# Minibinder substitutions against a Xanthomonadales DNA breaking-rejoining protein

Target sequence: MAVLLAMAGTASAADPACKTNFKQEGKFMTGRSFTTFDTVPGVNVSTAYKRIYAEGTKSGLRVASSDEKAGVISFEQPNGGVDFTGAKATLPWNVVIEAQGKKDVKITVTKTTPGGFSTSTDFQITSMCAVIDAAR

Starting binder: SWIDALIAMIRELVETEPEPFTVQVVFPLKGLSEKEREEVGREIERLFRRIAKEFGKKEAEEQIKDALEYLAGNPGLEALVFTFLFDPEKLR

Computed backbone of the complex, before any changes:
Amino acid sequence: MAVLLAMAGTASAADPACKTNFKQEGKFMTGRSFTTFDTVPGVNVSTAYKRIYAEGTKSGLRVASSDEKAGVISFEQPNGGVDFTGAKATLPWNVVIEAQGKKDVKITVTKTTPGGFSTSTDFQITSMCAVIDAAR
Amino acid sequence: SWIDALIAMIRELVETEPEPFTVQVVFPLKGLSEKEREEVGREIERLFRRIAKEFGKKEAEEQIKDALEYLAGNPGLEALVFTFLFDPEKLR
């Protein structure tokens, strides 16, 4: 008895690409870098830029610098803690939006934390994926 | 314990703060004997494990390991400073 299974469909139960692409480098005590990316179909660089810029500011990130033609946005996250003098610290975010073919963009998000900064991996993934998702 | 007091403060902040916030914990090291530095290491373990137990932080054992290695590798270090980020929305 032959049964053909053309439909495994199992990928639909998997984590989203921005979660599976998520990577961290460095060490807790000396500083870490977090990076993820995804491809967003059906949008160009200018549209993705505008959507991400709006979402970042709506979410409380401040734009430190940006260049729409280059597809680059640098944000600052205000809840980066305090240094030992009590001064507020911020966490930098960098977003790069690259054309991918004629109809799509690749969006890369990078974020860094200083040494001794303890946050959950789930918080990092959720917040970074939300930035990419804003372009969709 | 001071950890109990810290946990109680964090629980109050979770209930009152609208946005993510941070808490900083400092362990002074200057002038400590080897025995006293070992005690700081145990306090670090207790702090991280207690925060993990109370707030569901999954990364505690990895961070403890790295912190203890850092403490051992830096004998001239005058203090250890940890910053913990909490998201009230996730914790309510």

All structures and binding changes described here are computed predictions, not experimental observations.

## Helix 3 and the binder's strands

E to L at position 59 yields a binder predicted to grip the target less firmly than the starting design, which remains the baseline until a variant improves on it. In helix 3, E59 rests against target S120 and hydrogen-bonds to T121, including its backbone. Leucine's side chain cannot form such bonds and finds no lasting contact, which likely explains the loss.

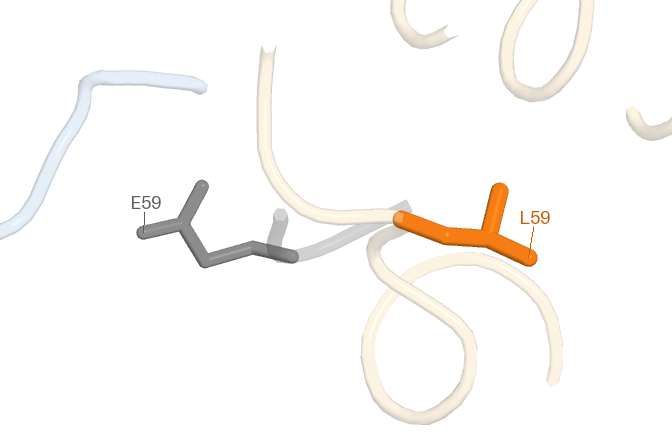
E to L at position 59, with the old binder overlaid on the new pose; old side chains are gray, new ones orange and target residues, where drawn, blue. Here and below, any dashes link polar atoms that lie close in one sampled model; the text follows the consensus of the predictions, so the two can differ.

F to Y at position 84 with D to E at position 87 comes out worse than the baseline in the prediction. Binder residue 84 still touches target S118, and residue 87 still touches target F123, so the contacts leave the drop unexplained.

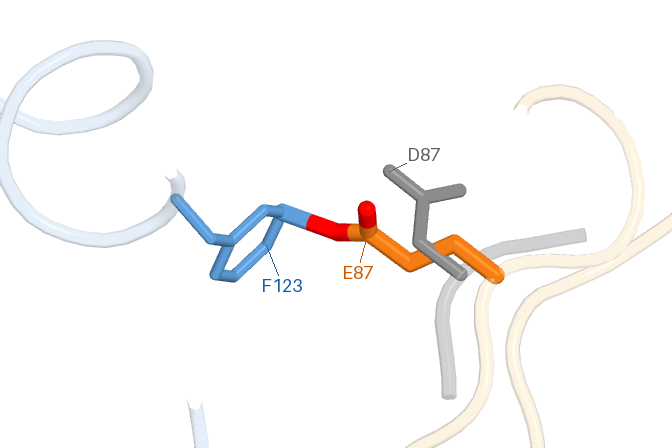
D to E at position 87, beside target F123.

With Q to N at position 24 and F to Y at position 48 in place, the target is predicted to be engaged less well. Strand 1 residue 24 goes from grazing target D83 and F84 to resting on V82, while helix 2 residue 48 stays against target F28. Binder E59 loses contact with target S120, but neither substitution can be singled out.

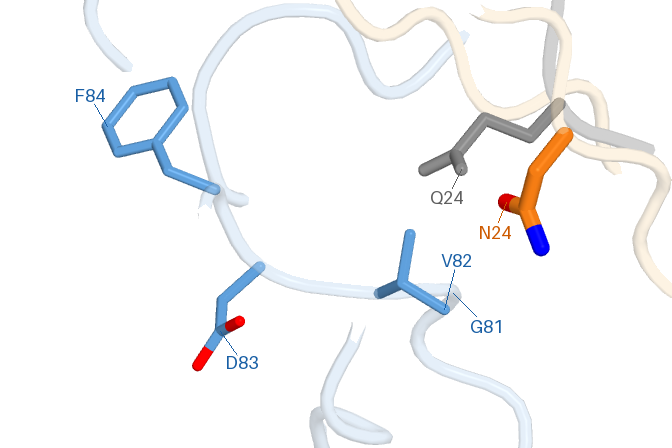
Q to N at position 24, with target G81 through F84.

For the binder carrying Q to L at position 24 and L to W at position 80, predicted association is strongly disfavored. The original residues only brush the target, at D83 and F84 and at M29 respectively. The variant has no reliable bound arrangement, so crowding by tryptophan is only a guess.

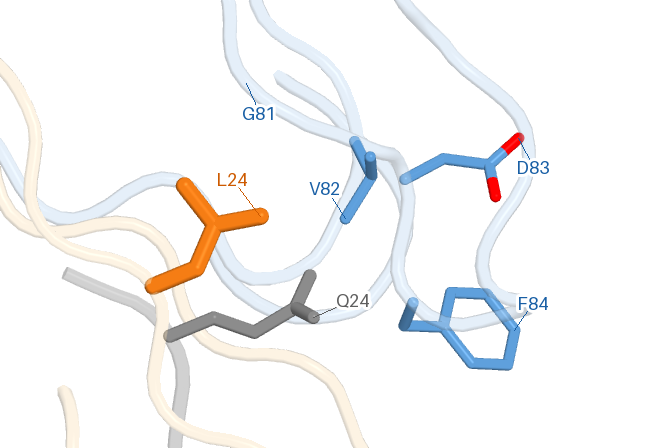
Q to L at position 24, with target G81 through F84.

The predicted effect of E to K at position 59 with Q to H at position 63 is reduced binding. K59 gives up the bonds to target T121 and brings a positive charge near target R32, probably repelling it. H63 keeps target F28 but loses the hydrogen bond to S118. The binder shifts, and its D66 releases the backbone of target F28 and M29.

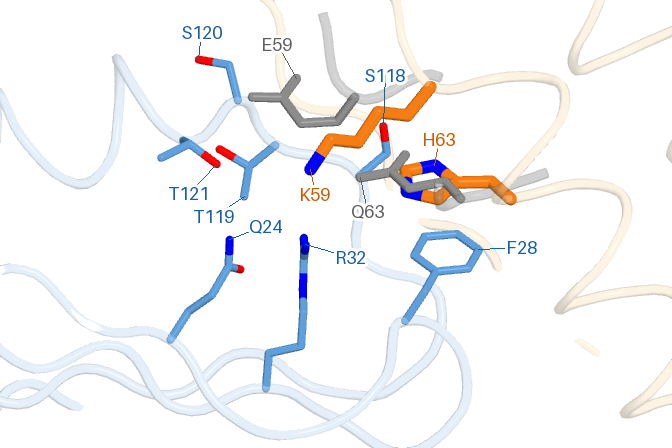
E to K at position 59 and Q to H at position 63, with target F28, R32 and S118 through T121.

F to W at position 82 with F to L at position 84 yields a far weaker predicted grip. In the baseline, these strand 2 phenylalanines meet target F28 and M29, and target S118, respectively. The variant cannot be placed with confidence, suggesting that shape matters at one or both sites.

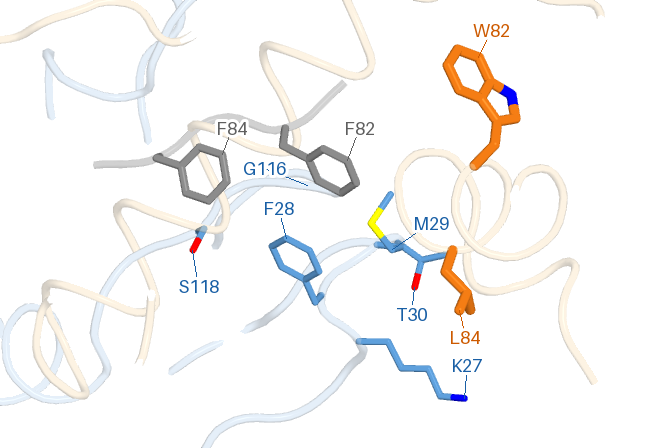
F to W at position 82 and F to L at position 84, overlaid on the earlier pose near target F28, M29 and S118.

## Around target F28, R32 and S118

Q to K at both positions 24 and 63 is computed to be worse than the baseline. Residue 24 remains marginal. K63 retains target F28 and S118 and adds a hydrogen bond to the T119 backbone. However, binder E59 loses target S120 and the T121 backbone, and binder P20 loses target F123, which may outweigh the gain.

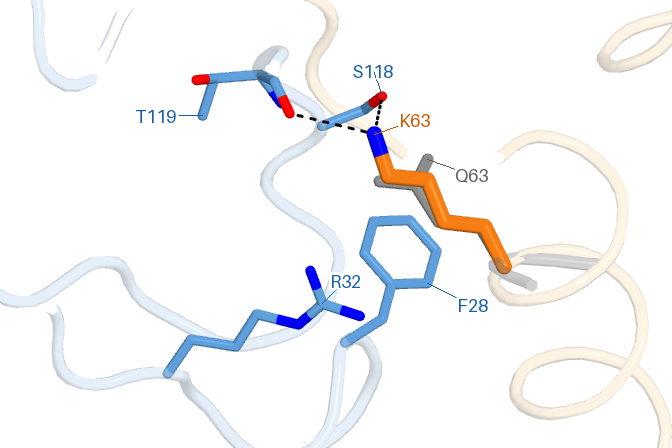
Q to K at position 63, with target F28, R32, S118 and T119.

With D to V at position 66 in place, modelled engagement is far worse. Binder D66 lies against target K27, F28 and M29 and hydrogen-bonds to the backbone of the latter two. Valine has no side-chain oxygen to accept bonds from backbone amides, and no dependable complex emerges, suggesting that these bonds anchor the helix.

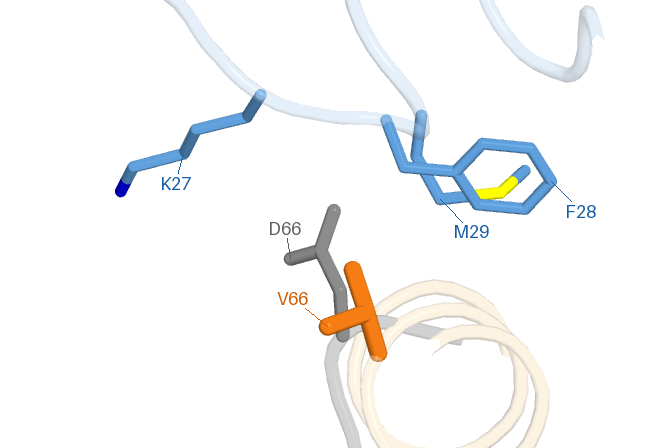
D to V at position 66, with target K27, F28 and M29.

For the binder carrying Q to E at position 63, predicted association is favored, and this becomes the baseline. Glutamate preserves the contact with target F28 and the hydrogen bond to S118, and now also nestles against that serine. Binder K57 gains a hydrogen bond to target S118, and the backbone of binder P20 gains one to target N79. A negative charge in nearly the same shape plausibly suits nearby target R32, although no salt bridge appears in this model.

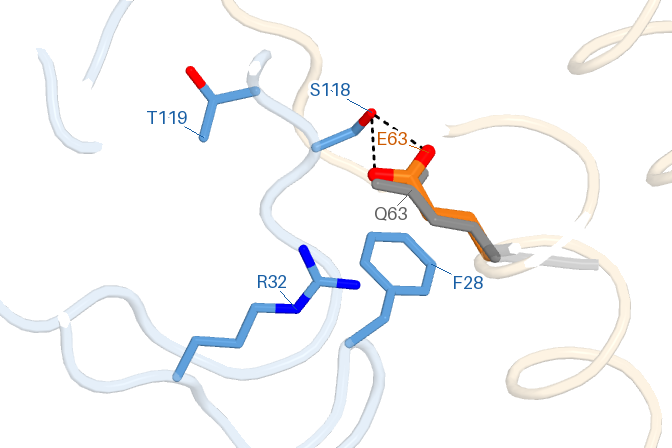
Q to E at position 63, with target F28, R32, S118 and T119.

The predicted effect of V to R at position 26 with K to L at position 57 is an improvement, and both are carried forward. Residue 26 has no lasting target contact in either form. L57 surrenders the hydrogen bond to target S118 and only skims S118 through S120. The benefit may be indirect: binder E63 now forms a salt bridge with target R32, and binder Y70 and V81 reach target F84 and V82 respectively, although binder T22 leaves target F117.

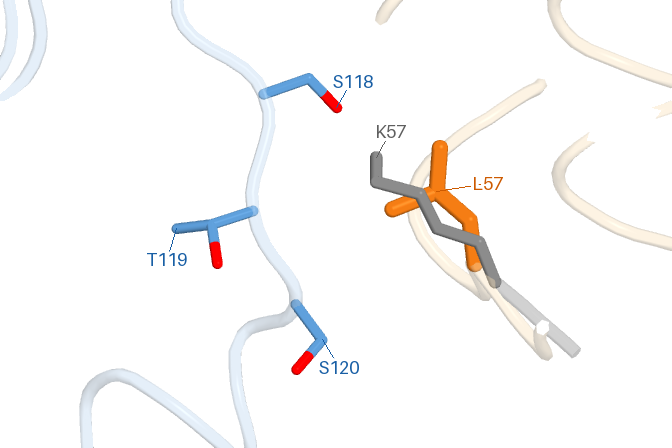
K to L at position 57, with target S118, T119 and S120.

E to I at position 63 with V to F at position 81 yields a binder predicted to grip about as firmly as the baseline, and is not kept. I63 touches target F28 but loses R32 and S118, while binder K58 and E59 also shed polar contacts. The larger F81 extends beyond target V82 and F84 to T85 and G86, possibly compensating.

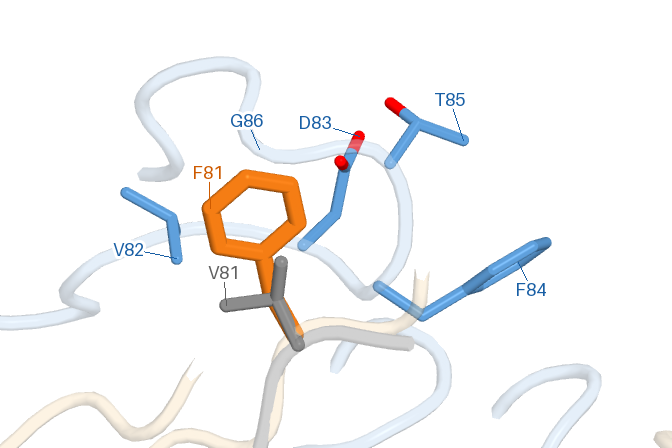
V to F at position 81, with target V82 through G86.

K to R at position 58 with E to L at position 63 comes out far worse in the prediction. Both salt bridges disappear, from residue 58 to target D122 and from residue 63 to target R32, and L63 keeps only target F28. The binder shifts, loosening its D66 from target K27 and M29. The lost polar contacts may have helped align helix 3.

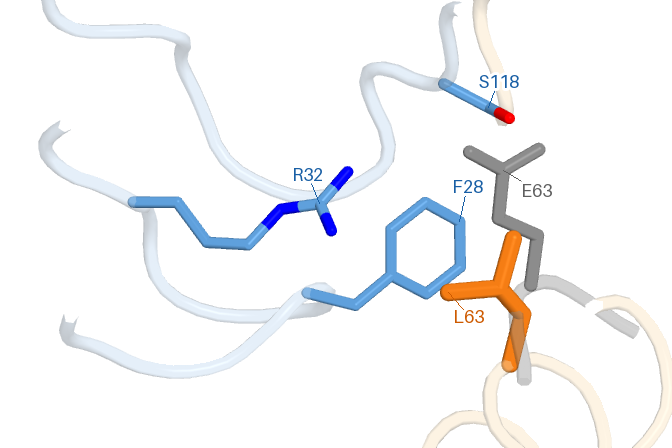
E to L at position 63, with target F28, R32 and S118.

## The binder's loops and helical face

With F to Y at position 48 and L to I at position 77 in place, predicted engagement is worse. Y48 still meets target F28, but loop residue 77 loses target F84, as does the backbone hydrogen bond from binder V81. Isoleucine's different branching may fit poorly, though tyrosine could contribute, since both variants containing Y48 fall behind.

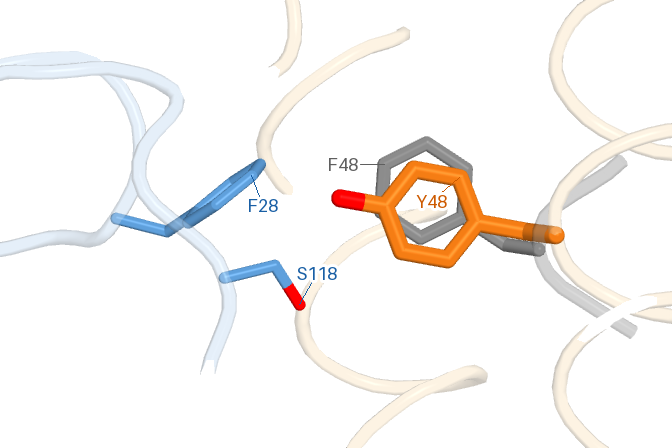
F to Y at position 48, with target F28 and S118.

For the binder carrying L to K at position 32 and K to P at position 65, computed association is favored, and both join the baseline. Neither site steadily touches the target before or after. Binder L57 settles against target T119 and S120, and binder L85 adds a backbone hydrogen bond to T119. Meanwhile, binder K58 loses its salt bridge to target D122, and binder V81 its backbone bond to target F84. Proline often bends helices and might reshape helix 3, but the cause is unresolved.

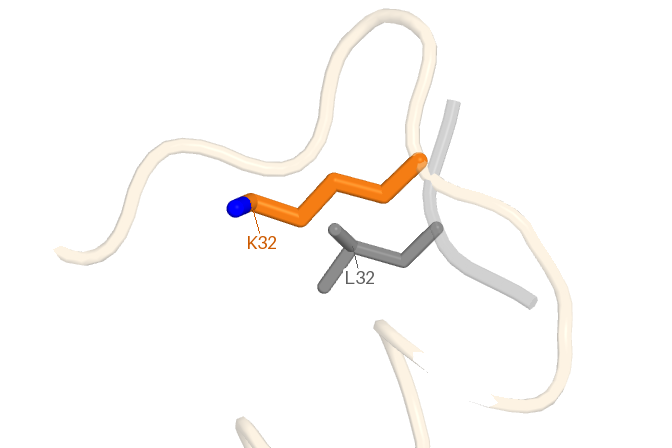
L to K at position 32, with no target residue close enough to draw.

The predicted effect of D to E at position 66 with T to D at position 83 is a reduction in binding. The longer E66 retains the bonds to the target F28 and M29 backbone but loses the baseline's salt bridge to K27. D83 keeps its backbone pairing with target G116 and S118 but leaves G81. The binder shifts, and new contacts from its L6, M9 and V23 to target F84 apparently fail to compensate.

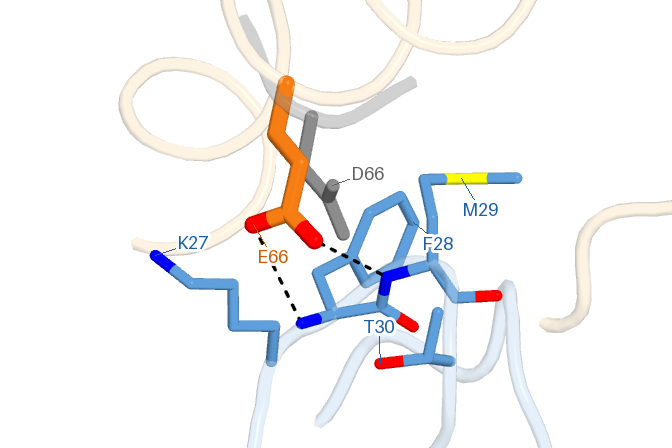
D to E at position 66, with target K27 through T30.

E to F at position 63 with E to A at position 89 yields a weaker predicted grip. Residue 89 makes no lasting contact either way. F63 lies against target F28, R32 and S118, but its ring supplies neither the salt bridge nor the hydrogen bond, a likely reason for the decline.

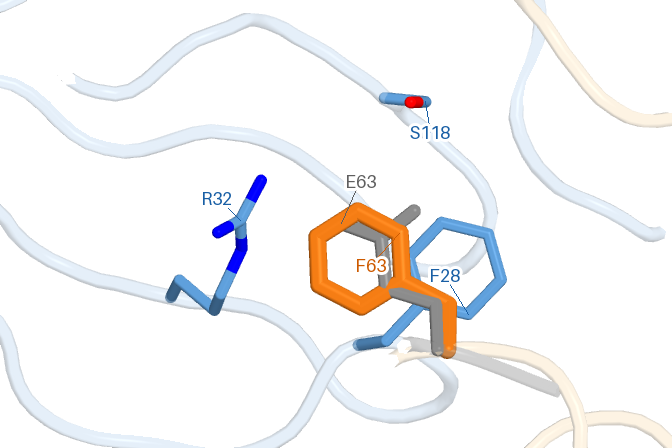
E to F at position 63, with target F28, R32 and S118.

A to K at position 67 with Y to Q at position 70 is computed to be far worse than the baseline. Residue 67 keeps target F28 but loses M29, and residue 70 keeps target M29 but loses F84. Binder D66 also loses its bond to the M29 backbone. Flexible polar side chains probably suit this hydrophobic patch poorly.

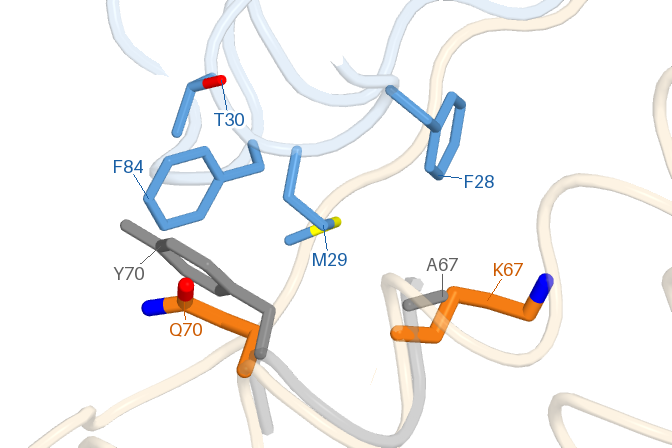
A to K at position 67 and Y to Q at position 70, with target F28, M29, T30 and F84.

With E to D at both positions 59 and 69 in place, the target is predicted to be engaged less well. D59 preserves the contacts with target S120 and T121, while residue 69 loses a faint touch on target K27. Binder L57 leaves target T119 and S120, and binder L85 loses its bond to T119. Shorter side chains may thus disturb nearby contacts, despite gains at binder V81.

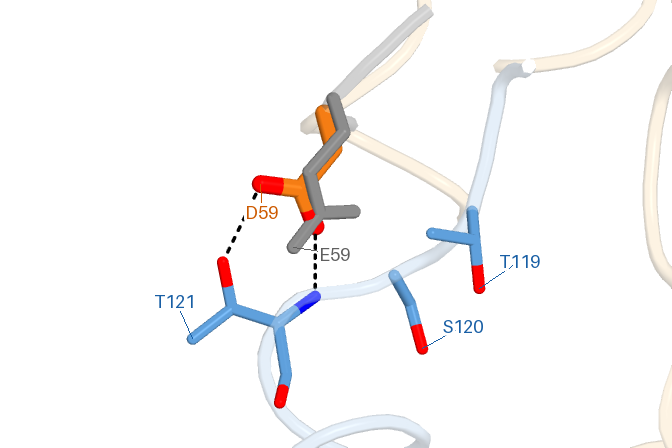
E to D at position 59, with target T119, S120 and T121.

## The whole interface

The best design combines V to R at position 26, L to K at position 32, K to L at position 57, Q to E at position 63 and K to P at position 65. It is predicted to bind far better than the starting design.

Final binder: SWIDALIAMIRELVETEPEPFTVQVRFPLKGKSEKEREEVGREIERLFRRIAKEFGLKEAEEEIPDALEYLAGNPGLEALVFTFLFDPEKLR

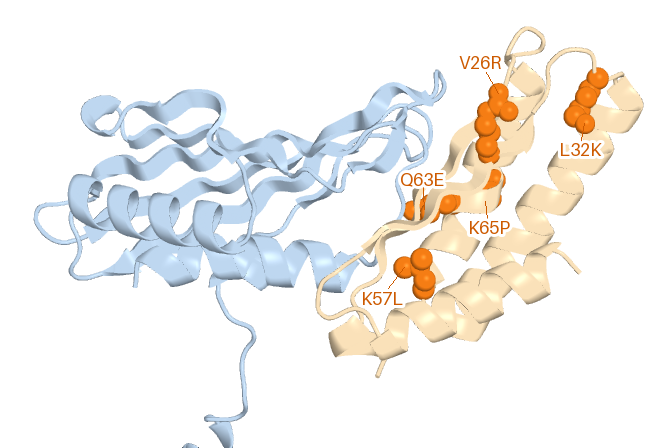
The final complex, with the target pale blue, the binder pale orange and side chains that differ from the start as orange spheres.

The predictions favor an acidic face on binder helix 3: glutamate at 59 for target T121, glutamate at 63 for target R32 and S118, and aspartate at 66 for target K27 and the adjoining backbone. Each position is supported by a single-substitution variant. Alongside them, the small binder A67 and the aromatic F48, Y70 and F82 cover the hydrophobic target residues F28, M29 and F84. Binder T83 and L85 pair through their backbones with the target's G116 to T119 stretch. The substitutions retained at 26, 32, 57 and 65 are supported only as pairs.

The predictions disfavor leucine at binder position 59 and valine at 66. With less certainty, because the changes come in pairs, they also argue against lysine at 59, 63 or 67, altered acid length at 59 or 66, and replacing the binder's aromatics at 48, 70, 82 or 84. A hydrophobic residue at 63 at best breaks even, and only alongside phenylalanine at 81.